The target was the HTH-type transcriptional regulator CmtR.

Target sequence: MLTIAPEIEVLARFGRALADPIRCRILLALREAPAHPADLAELLGISRTRLSNHLACLRDCGLVVAVPVGRRTRYELADPRLGHALDDLRTAVVAVAADSTCPDAADKNCC

Starting nanobody, numbered sequentially along its chain: QVQLVESGGRLVQTGGSLRLSCAASGDTFSIFVVGWFRQAPGKEREFVAAIWRRDGSTYYADSVAGRFTISRDNAKNTVALQMNSLKPEDTAIYYCAAYALSGDGISKSYWGQGTQVTVSS

Folding the sequences together gives this model.
């Protein structure tokens, strides 16, 4: 039986979370400041229900935490280093994308 | 505290263009994103566009993508919304909003009074 190393599984989980543009926007917003769900939904232009589903996914993946504050809940990145990683990824991806499509034209959806 | 004042709303004809401006004052260094929202009569307020301070990246609602452009002039603390190819369904009160880190360590939104845009058919 082949067991995937924990660090590889963490990277794969992170990749799956980032595969959705809405979850990317949530993470980038929380990189700037912790926020209540109502303010996040407003800022992102999505319903509270859609936001709640995405937040649950991000929380289950270990990328955000929900912190009770009185009767309300605030969300924030699970670790501030995630914000730095997102910054680096955005910078690197933009630089590559400026050179056009994927090198292997056989599957244009790979990018 | 952040104060926002919109300007530029007026009557235009279908297919026309209009540029809205949002001037920010007060504690503007705490702002991390400025956005435009709109509310048509009898409808809920909806997101239109946003621009982020950190890297200048922009996001648009599907209904305006390709027609509207949000831009920022940091020297003047203003954000503009260039609206091209206007349609009657773009008729609404347009609000500028700023999201800033408050002293509580949590984001807080600030809103302007709105500026009316009317697109005649």
């Amino acid at each position: 039986m082949l067991t995937i190393a924990p660090e590889i599984e963490v990277l794969a989980r992170f990749g799956r979370a980032l595969a959705d543009p809405i979850r990317c926007r949530i993470l980038l917003a929380l990189r700037e400041a912790p926020a209540h769900p109502a303010d996040l939904a407003e800022l992102l232009g999505i319903s509270r229900t859609r936001l709640s589903n995405h937040l649950a996914c991000l929380r289950d993946c270990g990328l955000v935490v929900a912190v009770p504050v009185g009767r309300r809940t605030r969300y924030e990145l699970a670790d501030p280093r995630l914000g730095h990683a997102l910054d680096d990824l955005r910078t690197a991806v933009v630089a590559v994308a400026a050179d056009s499509t994927c090198p292997d034209a056989a599957d244009k959806n790979c990018c | 505290q952040v104060q926002l004042v919109e300007s530029g709303g007026r009557l235009v004809q279908t297919g026309g263009s209009l540029r809205l401006s949002c001037a920010a004052s007060g504690d503007t260094f705490s702002i991390f994103v400025v956005g435009w929202f709109r509310q048509a009569p009898g409808k809920e307020r909806e997101f239109v566009a946003a621009i982020w301070r950190r890297d200048g990246s922009t996001y648009y609602a599907d209904s305006v993508a390709g027609r509207f452009t949000i831009s920022r002039d940091n020297a003047k603390n203003t954000v503009a919304l260039q609206m091209n190819s206007l349609k009657p369904e773009d008729t609404a009160i347009y609000y500028c909003a700023a999201y800033a880190l408050s002293g509580d360590g949590i984001s807080k939104s600030y809103w302007g009074q709105g500026t009316q845009v009317t697109v005649s058919s």

Nothing was measured in the laboratory; all structures and effects on binding were computed predictions.

The first mutant, D55->G + Y99->R, gave a large predicted loss against the starting nanobody, which remained the working design. Binder D55 in CDR2 had formed a salt bridge with target R90, while Y99 in CDR3 had hydrogen-bonded to target E42 and rested against L43. Arginine might have seemed a good partner for E42, but the mutant had no reliable pose, and the two effects could not be separated.

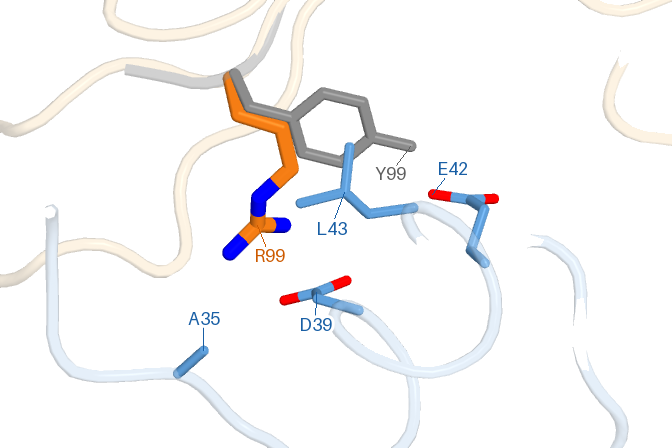
Y99->R overlaid on the earlier pose, with the old side chain gray, the new one orange and target A35, D39, E42 and L43 blue. The close-ups each come from a single predicted structure, whose polar contacts are dashed; only those that persist from model to model count as bonds in the text.

F32->N + R54->Q + S107->I brought a large predicted loss. Binder F32 had lain against target E32 and A33, binder R54 had paired with target E32 and D87, and binder S107 had shared a backbone hydrogen bond with target P34. The mutant could not be placed with confidence; losing the ring, losing the charge or crowding that bond could each have contributed.

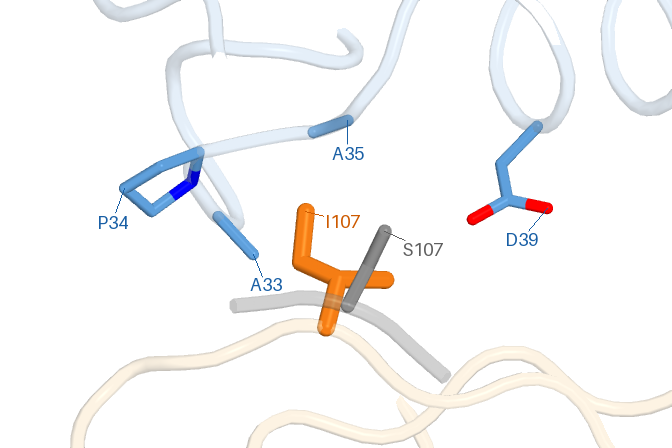
S107->I overlaid on the earlier pose, beside target A33, P34, A35 and D39.

With S57->T + S109->H, the predicted loss was large. Binder S57 had hydrogen-bonded to target R90, and binder S109 had only grazed target E42. Threonine kept a hydroxyl, so these modest contacts did not explain why no dependable complex emerged.

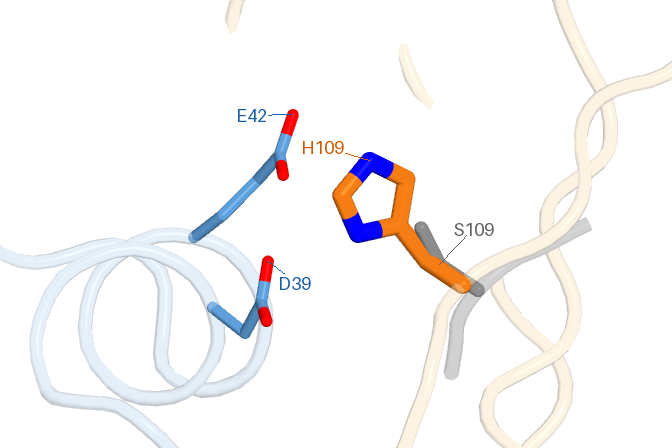
S109->H near target D39 and E42.

A large predicted loss followed W52->N + Y99->H. Binder W52 had covered target A29, E32 and L43, and binder Y99 had also leaned on L43. Smaller, more polar side chains plausibly left that leucine poorly covered, though the mutant's pose was too uncertain to show it.

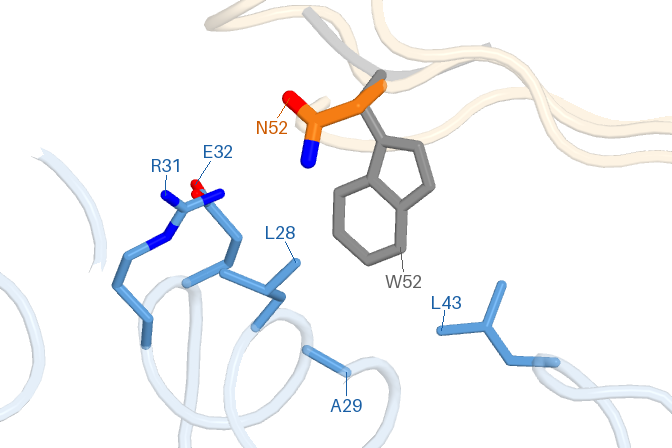
W52->N overlaid on the earlier pose, among target L28, A29, R31, E32 and L43.

V33->L + Y99->M produced a predicted gain and became the working design. In CDR1, binder L33 kept the valine's contact with target L43. M99 gave up the hydrogen bond to target E42 but lay against D39, L40 and L43, suggesting that a flexible, nonpolar chain fitted this helix better than a rigid ring. Elsewhere, binder F37 reached target L43 and binder S109 hydrogen-bonded to target D39 and E42, while binder F32 left target A33 and binder W52 left target E32 and L43. This mutant alone could not divide the credit between its mutations.

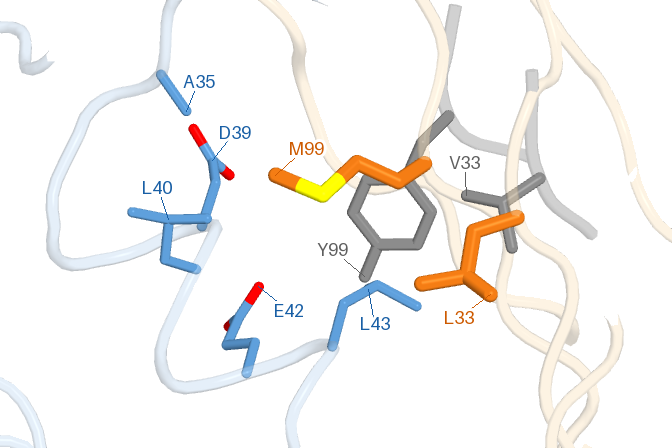
V33->L + Y99->M with target A35, D39, L40, E42 and L43.

L33->I + R54->P + D55->E came out as a large predicted loss. Binder L33 had touched target L43, while binder R54 had formed salt bridges with target E32 and D87, despite lying near the like charge of target R31. Proline removed that arginine and may have distorted CDR2, and glutamate lengthened the side chain that had paired with target R90. Without a trustworthy pose, the cause stayed open.

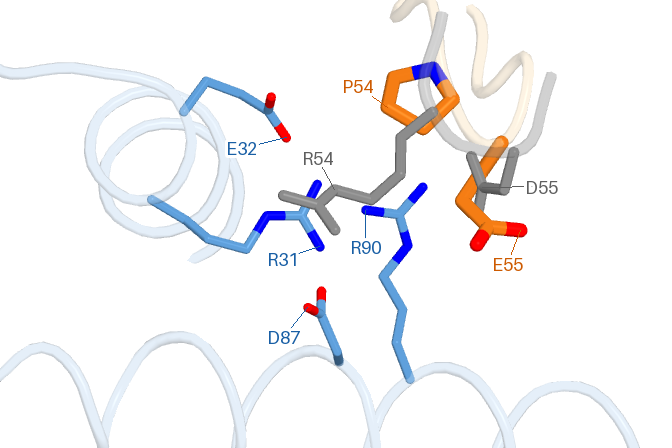
R54->P + D55->E with target R31, E32, D87 and R90.

The single mutation S109->P earned a predicted gain and joined L33 and M99 in the working design. The serine had hydrogen-bonded to target D39 and E42 and touched L43; proline surrendered those bonds and sat against D39 and L43. Binder W52 also gained contact with target R25, and binder Y59 a hydrogen bond to the backbone of target L44. The ring may have stiffened CDR3 while offering a nonpolar surface worth more than the serine's bonds.

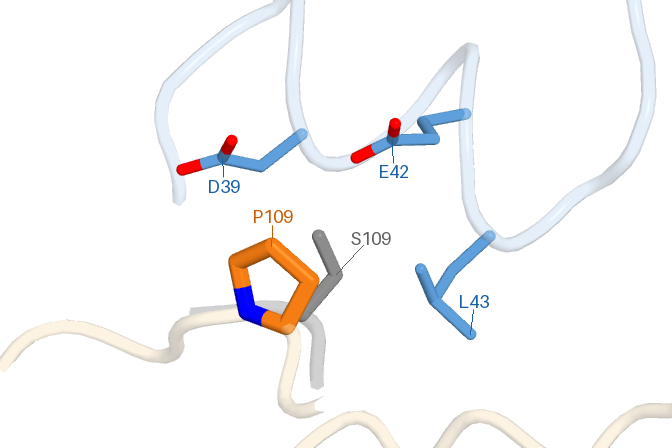
S109->P beside target D39, E42 and L43.

For M99->Y + S107->W, the result was a large predicted loss. Binder Y99 retained target L43 but lacked methionine's reach to D39 and L40. W107 kept the backbone bond to target P34 and spread over A33, A35, D39 and L40, yet binder F32, F37 and W52 lost their respective contacts with target A29, L43 and R25. The new packing apparently did not make up for what was lost.

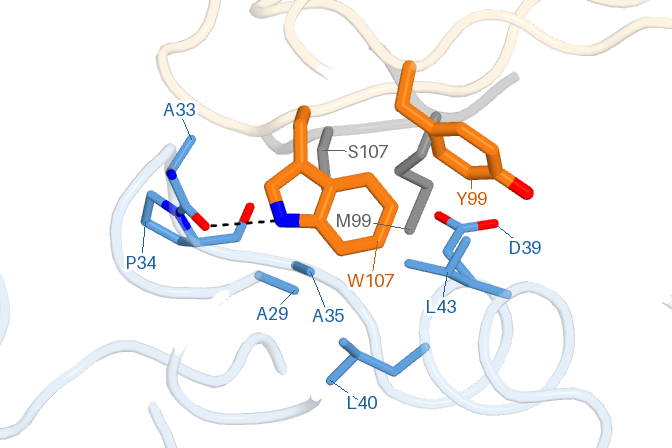
M99->Y + S107->W with target A33, P34, A35, D39, L40 and L43.

On its own, S107->W also caused a large predicted loss. Where serine had simply hydrogen-bonded to target P34, tryptophan bonded to the backbone of target A29 and A33 and made contacts as far as L40 and L43. Meanwhile, binder F32 came away from target A29, and framework residues F37 and F47 from target E42 and G45. The bulky ring probably acted as a wedge, adding local contacts at the expense of the wider fit.

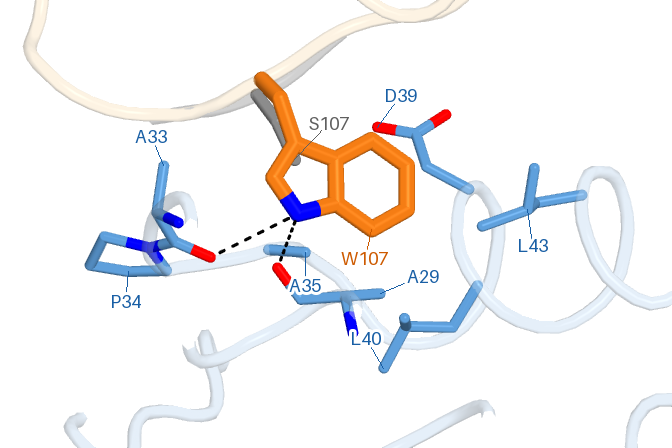
S107->W among target A29, A33, P34, A35, D39, L40 and L43.

L33->A + S107->W led to a large predicted loss. The binder's new alanine made no lasting contact with the target, while W107 touched the same residues as it had alone. The nanobody shifted, bringing its F47 to target R25 and its Y59 to target L28 and R90, and again losing the earlier contacts of its F32, F37 and F47. Shrinking position 33 did not rescue the tryptophan.

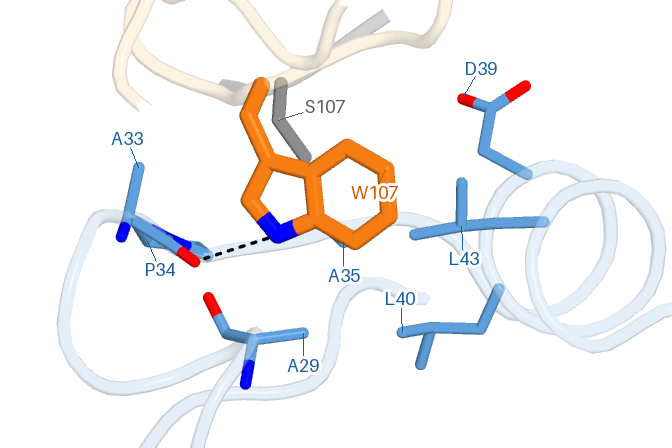
S107->W in the double mutant, with target A29, A33, P34, D39, L40 and L43.

The reversion M99->Y scored as a large predicted loss. Binder M99 had spanned target D39, L40 and L43, and with tyrosine restored there was no convincing pose. This isolated the value of methionine in the working design, although tyrosine had been accommodated in the starting nanobody.

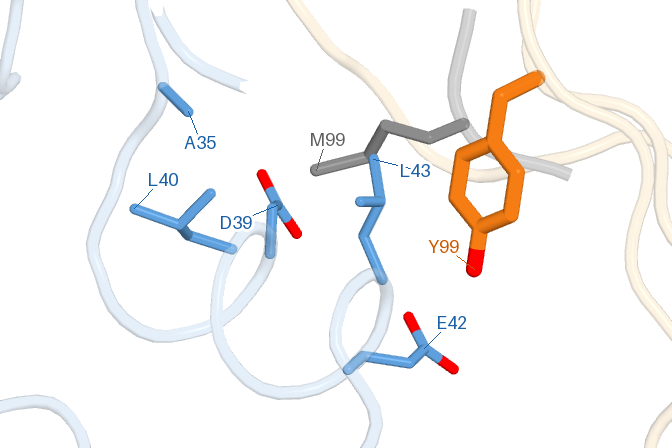
M99->Y near target A35, D39, L40, E42 and L43.

Y59->R + M99->I + K108->N showed a large predicted loss. Binder Y59 had rested on target R25 and L44 and bonded to the L44 backbone, whereas binder K108 had scarcely met target D39. Arginine may have been repelled by R25, and branched isoleucine may not have followed the target helix as methionine had, but no secure pose was available to check either idea.

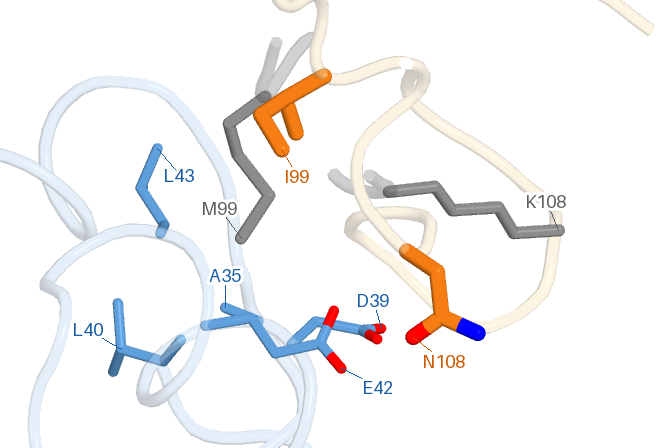
M99->I + K108->N with target A35, D39, L40, E42 and L43.

Taken alone, L33->A incurred a large predicted loss. Alanine no longer reached target L43, and the nanobody moved: its F37 and R45 lost target E42 and its F32 lost target A29, while new contacts formed with target R25, L28 and E32. The leucine-to-leucine contact therefore seemed to help hold the whole binder in register.

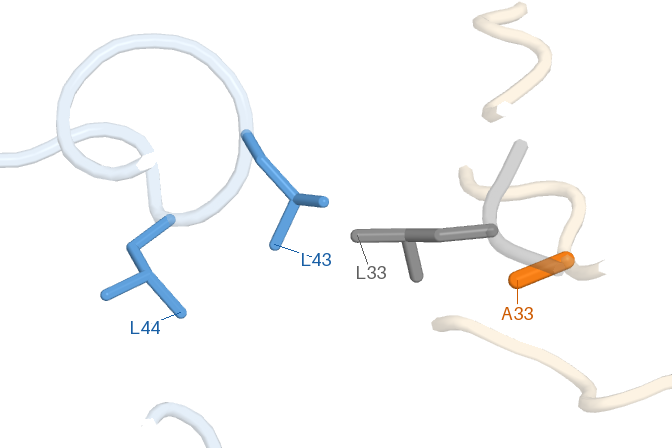
L33->A beside target L43 and L44.

I106->K resulted in a large predicted loss. Binder I106 in CDR3 had nestled against target A35, H36 and R74. The mutant's placement was uncertain, but a positive charge next to R74, in place of nonpolar packing, was a likely cause.

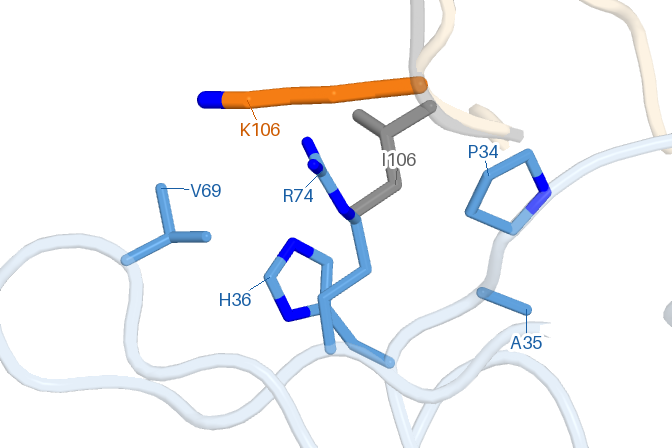
I106->K with target P34, A35, H36, V69 and R74.

The prediction for F32->Y + Y59->R + P109->I was a large loss. Binder F32 had contacted target A29 and E32, binder Y59 target R25 and L44, and binder P109 target D39 and L43. No clear pose remained. Arginine near R25 was again a suspect, but so were the added hydroxyl and the removal of proline's constraint.

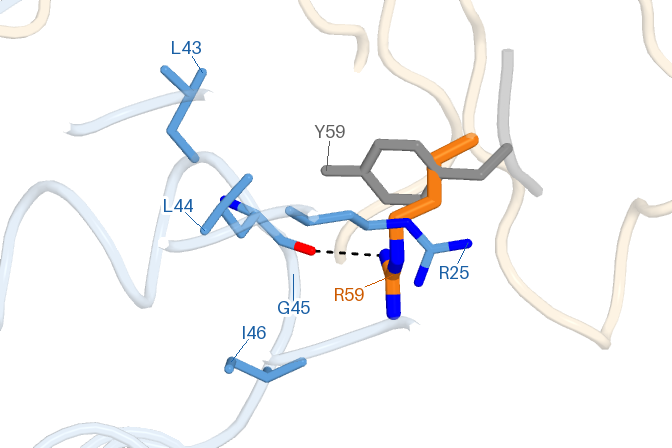
Y59->R near target R25, L43, L44, G45 and I46.

Combining L33->A + M99->Y gave a large predicted loss. Binder position 33 lost its hold on target L43, and Y99 touched L43 without reaching D39 or L40. In the shifted pose, binder W52 met target L43 and binder D55 paired with target R31, but these additions apparently could not replace the aliphatic packing.

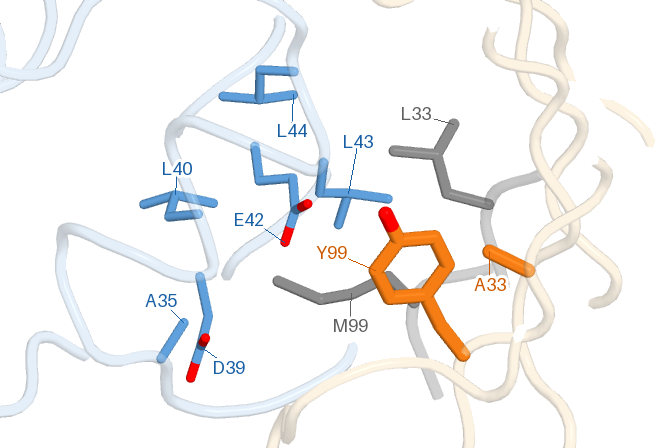
L33->A + M99->Y with target D39, L40, E42, L43 and L44.

F32->D + A97->F + A98->W registered a large predicted loss. Binder A97 and A98 had only brushed target L43, and large rings there may have disrupted the base of CDR3. Aspartate also put a negative charge where binder F32 had met target E32. Both explanations remained tentative because the complex could not be modelled reliably.

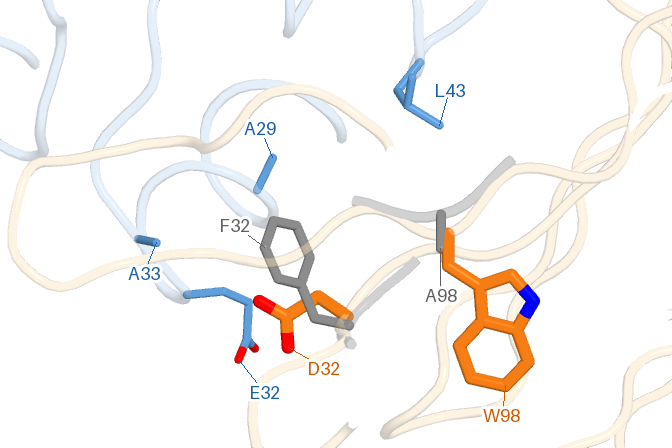
F32->D + A98->W overlaid on the earlier pose, with target A29, E32, A33 and L43.

Y59->W + I106->M + S107->A delivered a predicted gain and was carried into the working design. Binder W59 preserved tyrosine's contacts with target R25 and L44, including the hydrogen bond to the L44 backbone. M106 kept target A35, H36 and R74 and added P34. A107 lost the serine hydroxyl's bond but retained the backbone pairing with target P34, while binder W52 lost contact with target L44. The mutations largely conserved each site's chemistry, and none could be credited separately.

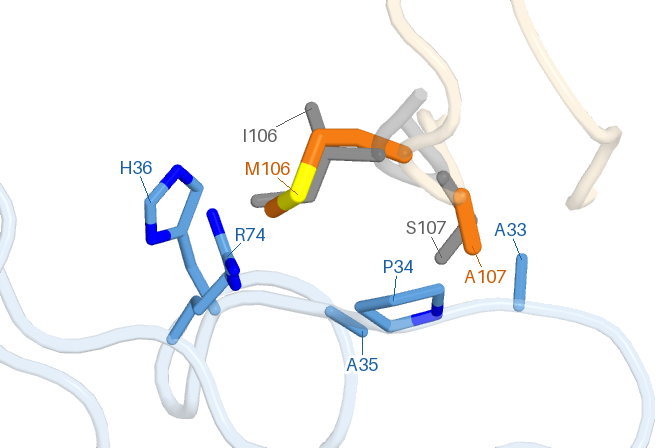
I106->M + S107->A with target A33, P34, A35, H36 and R74.

The best design overall carried V33->L + Y59->W + Y99->M + I106->M + S107->A + S109->P, with a confidently modelled interface and a large predicted gain over the start.

Final sequence: QVQLVESGGRLVQTGGSLRLSCAASGDTFSIFLVGWFRQAPGKEREFVAAIWRRDGSTWYADSVAGRFTISRDNAKNTVALQMNSLKPEDTAIYYCAAMALSGDGMAKPYWGQGTQVTVSS

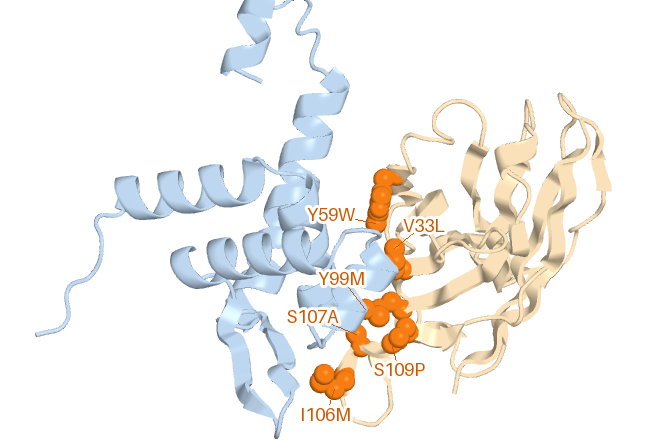
The final complex, with the target pale blue, the binder pale orange and side chains that differ from the start as orange spheres.

Above all, the predictions favored close nonpolar packing around target D39, L40 and L43. Single mutations supported leucine over alanine at binder position 33, methionine over tyrosine at 99 and proline over serine at 109. Near target P34 to H36, they favored a nonpolar chain at binder 106 and a small residue at 107, whose backbone bonded to P34.

Less directly, since these positions changed only in combinations, they favored an aromatic hydrogen-bond donor at binder 59 against target R25 and L44, aromatic binder F32 and W52 by target A29, and binder R54 and D55 opposite target D87 and R90. Framework residues F37, R45, F47 and W111, never mutated, completed the interface around target E42 to G45. The clearest things to avoid were lysine at binder 106, alanine at 33, a return to tyrosine at 99 and tryptophan at 107, whose extra contacts came with a poorer predicted fit overall.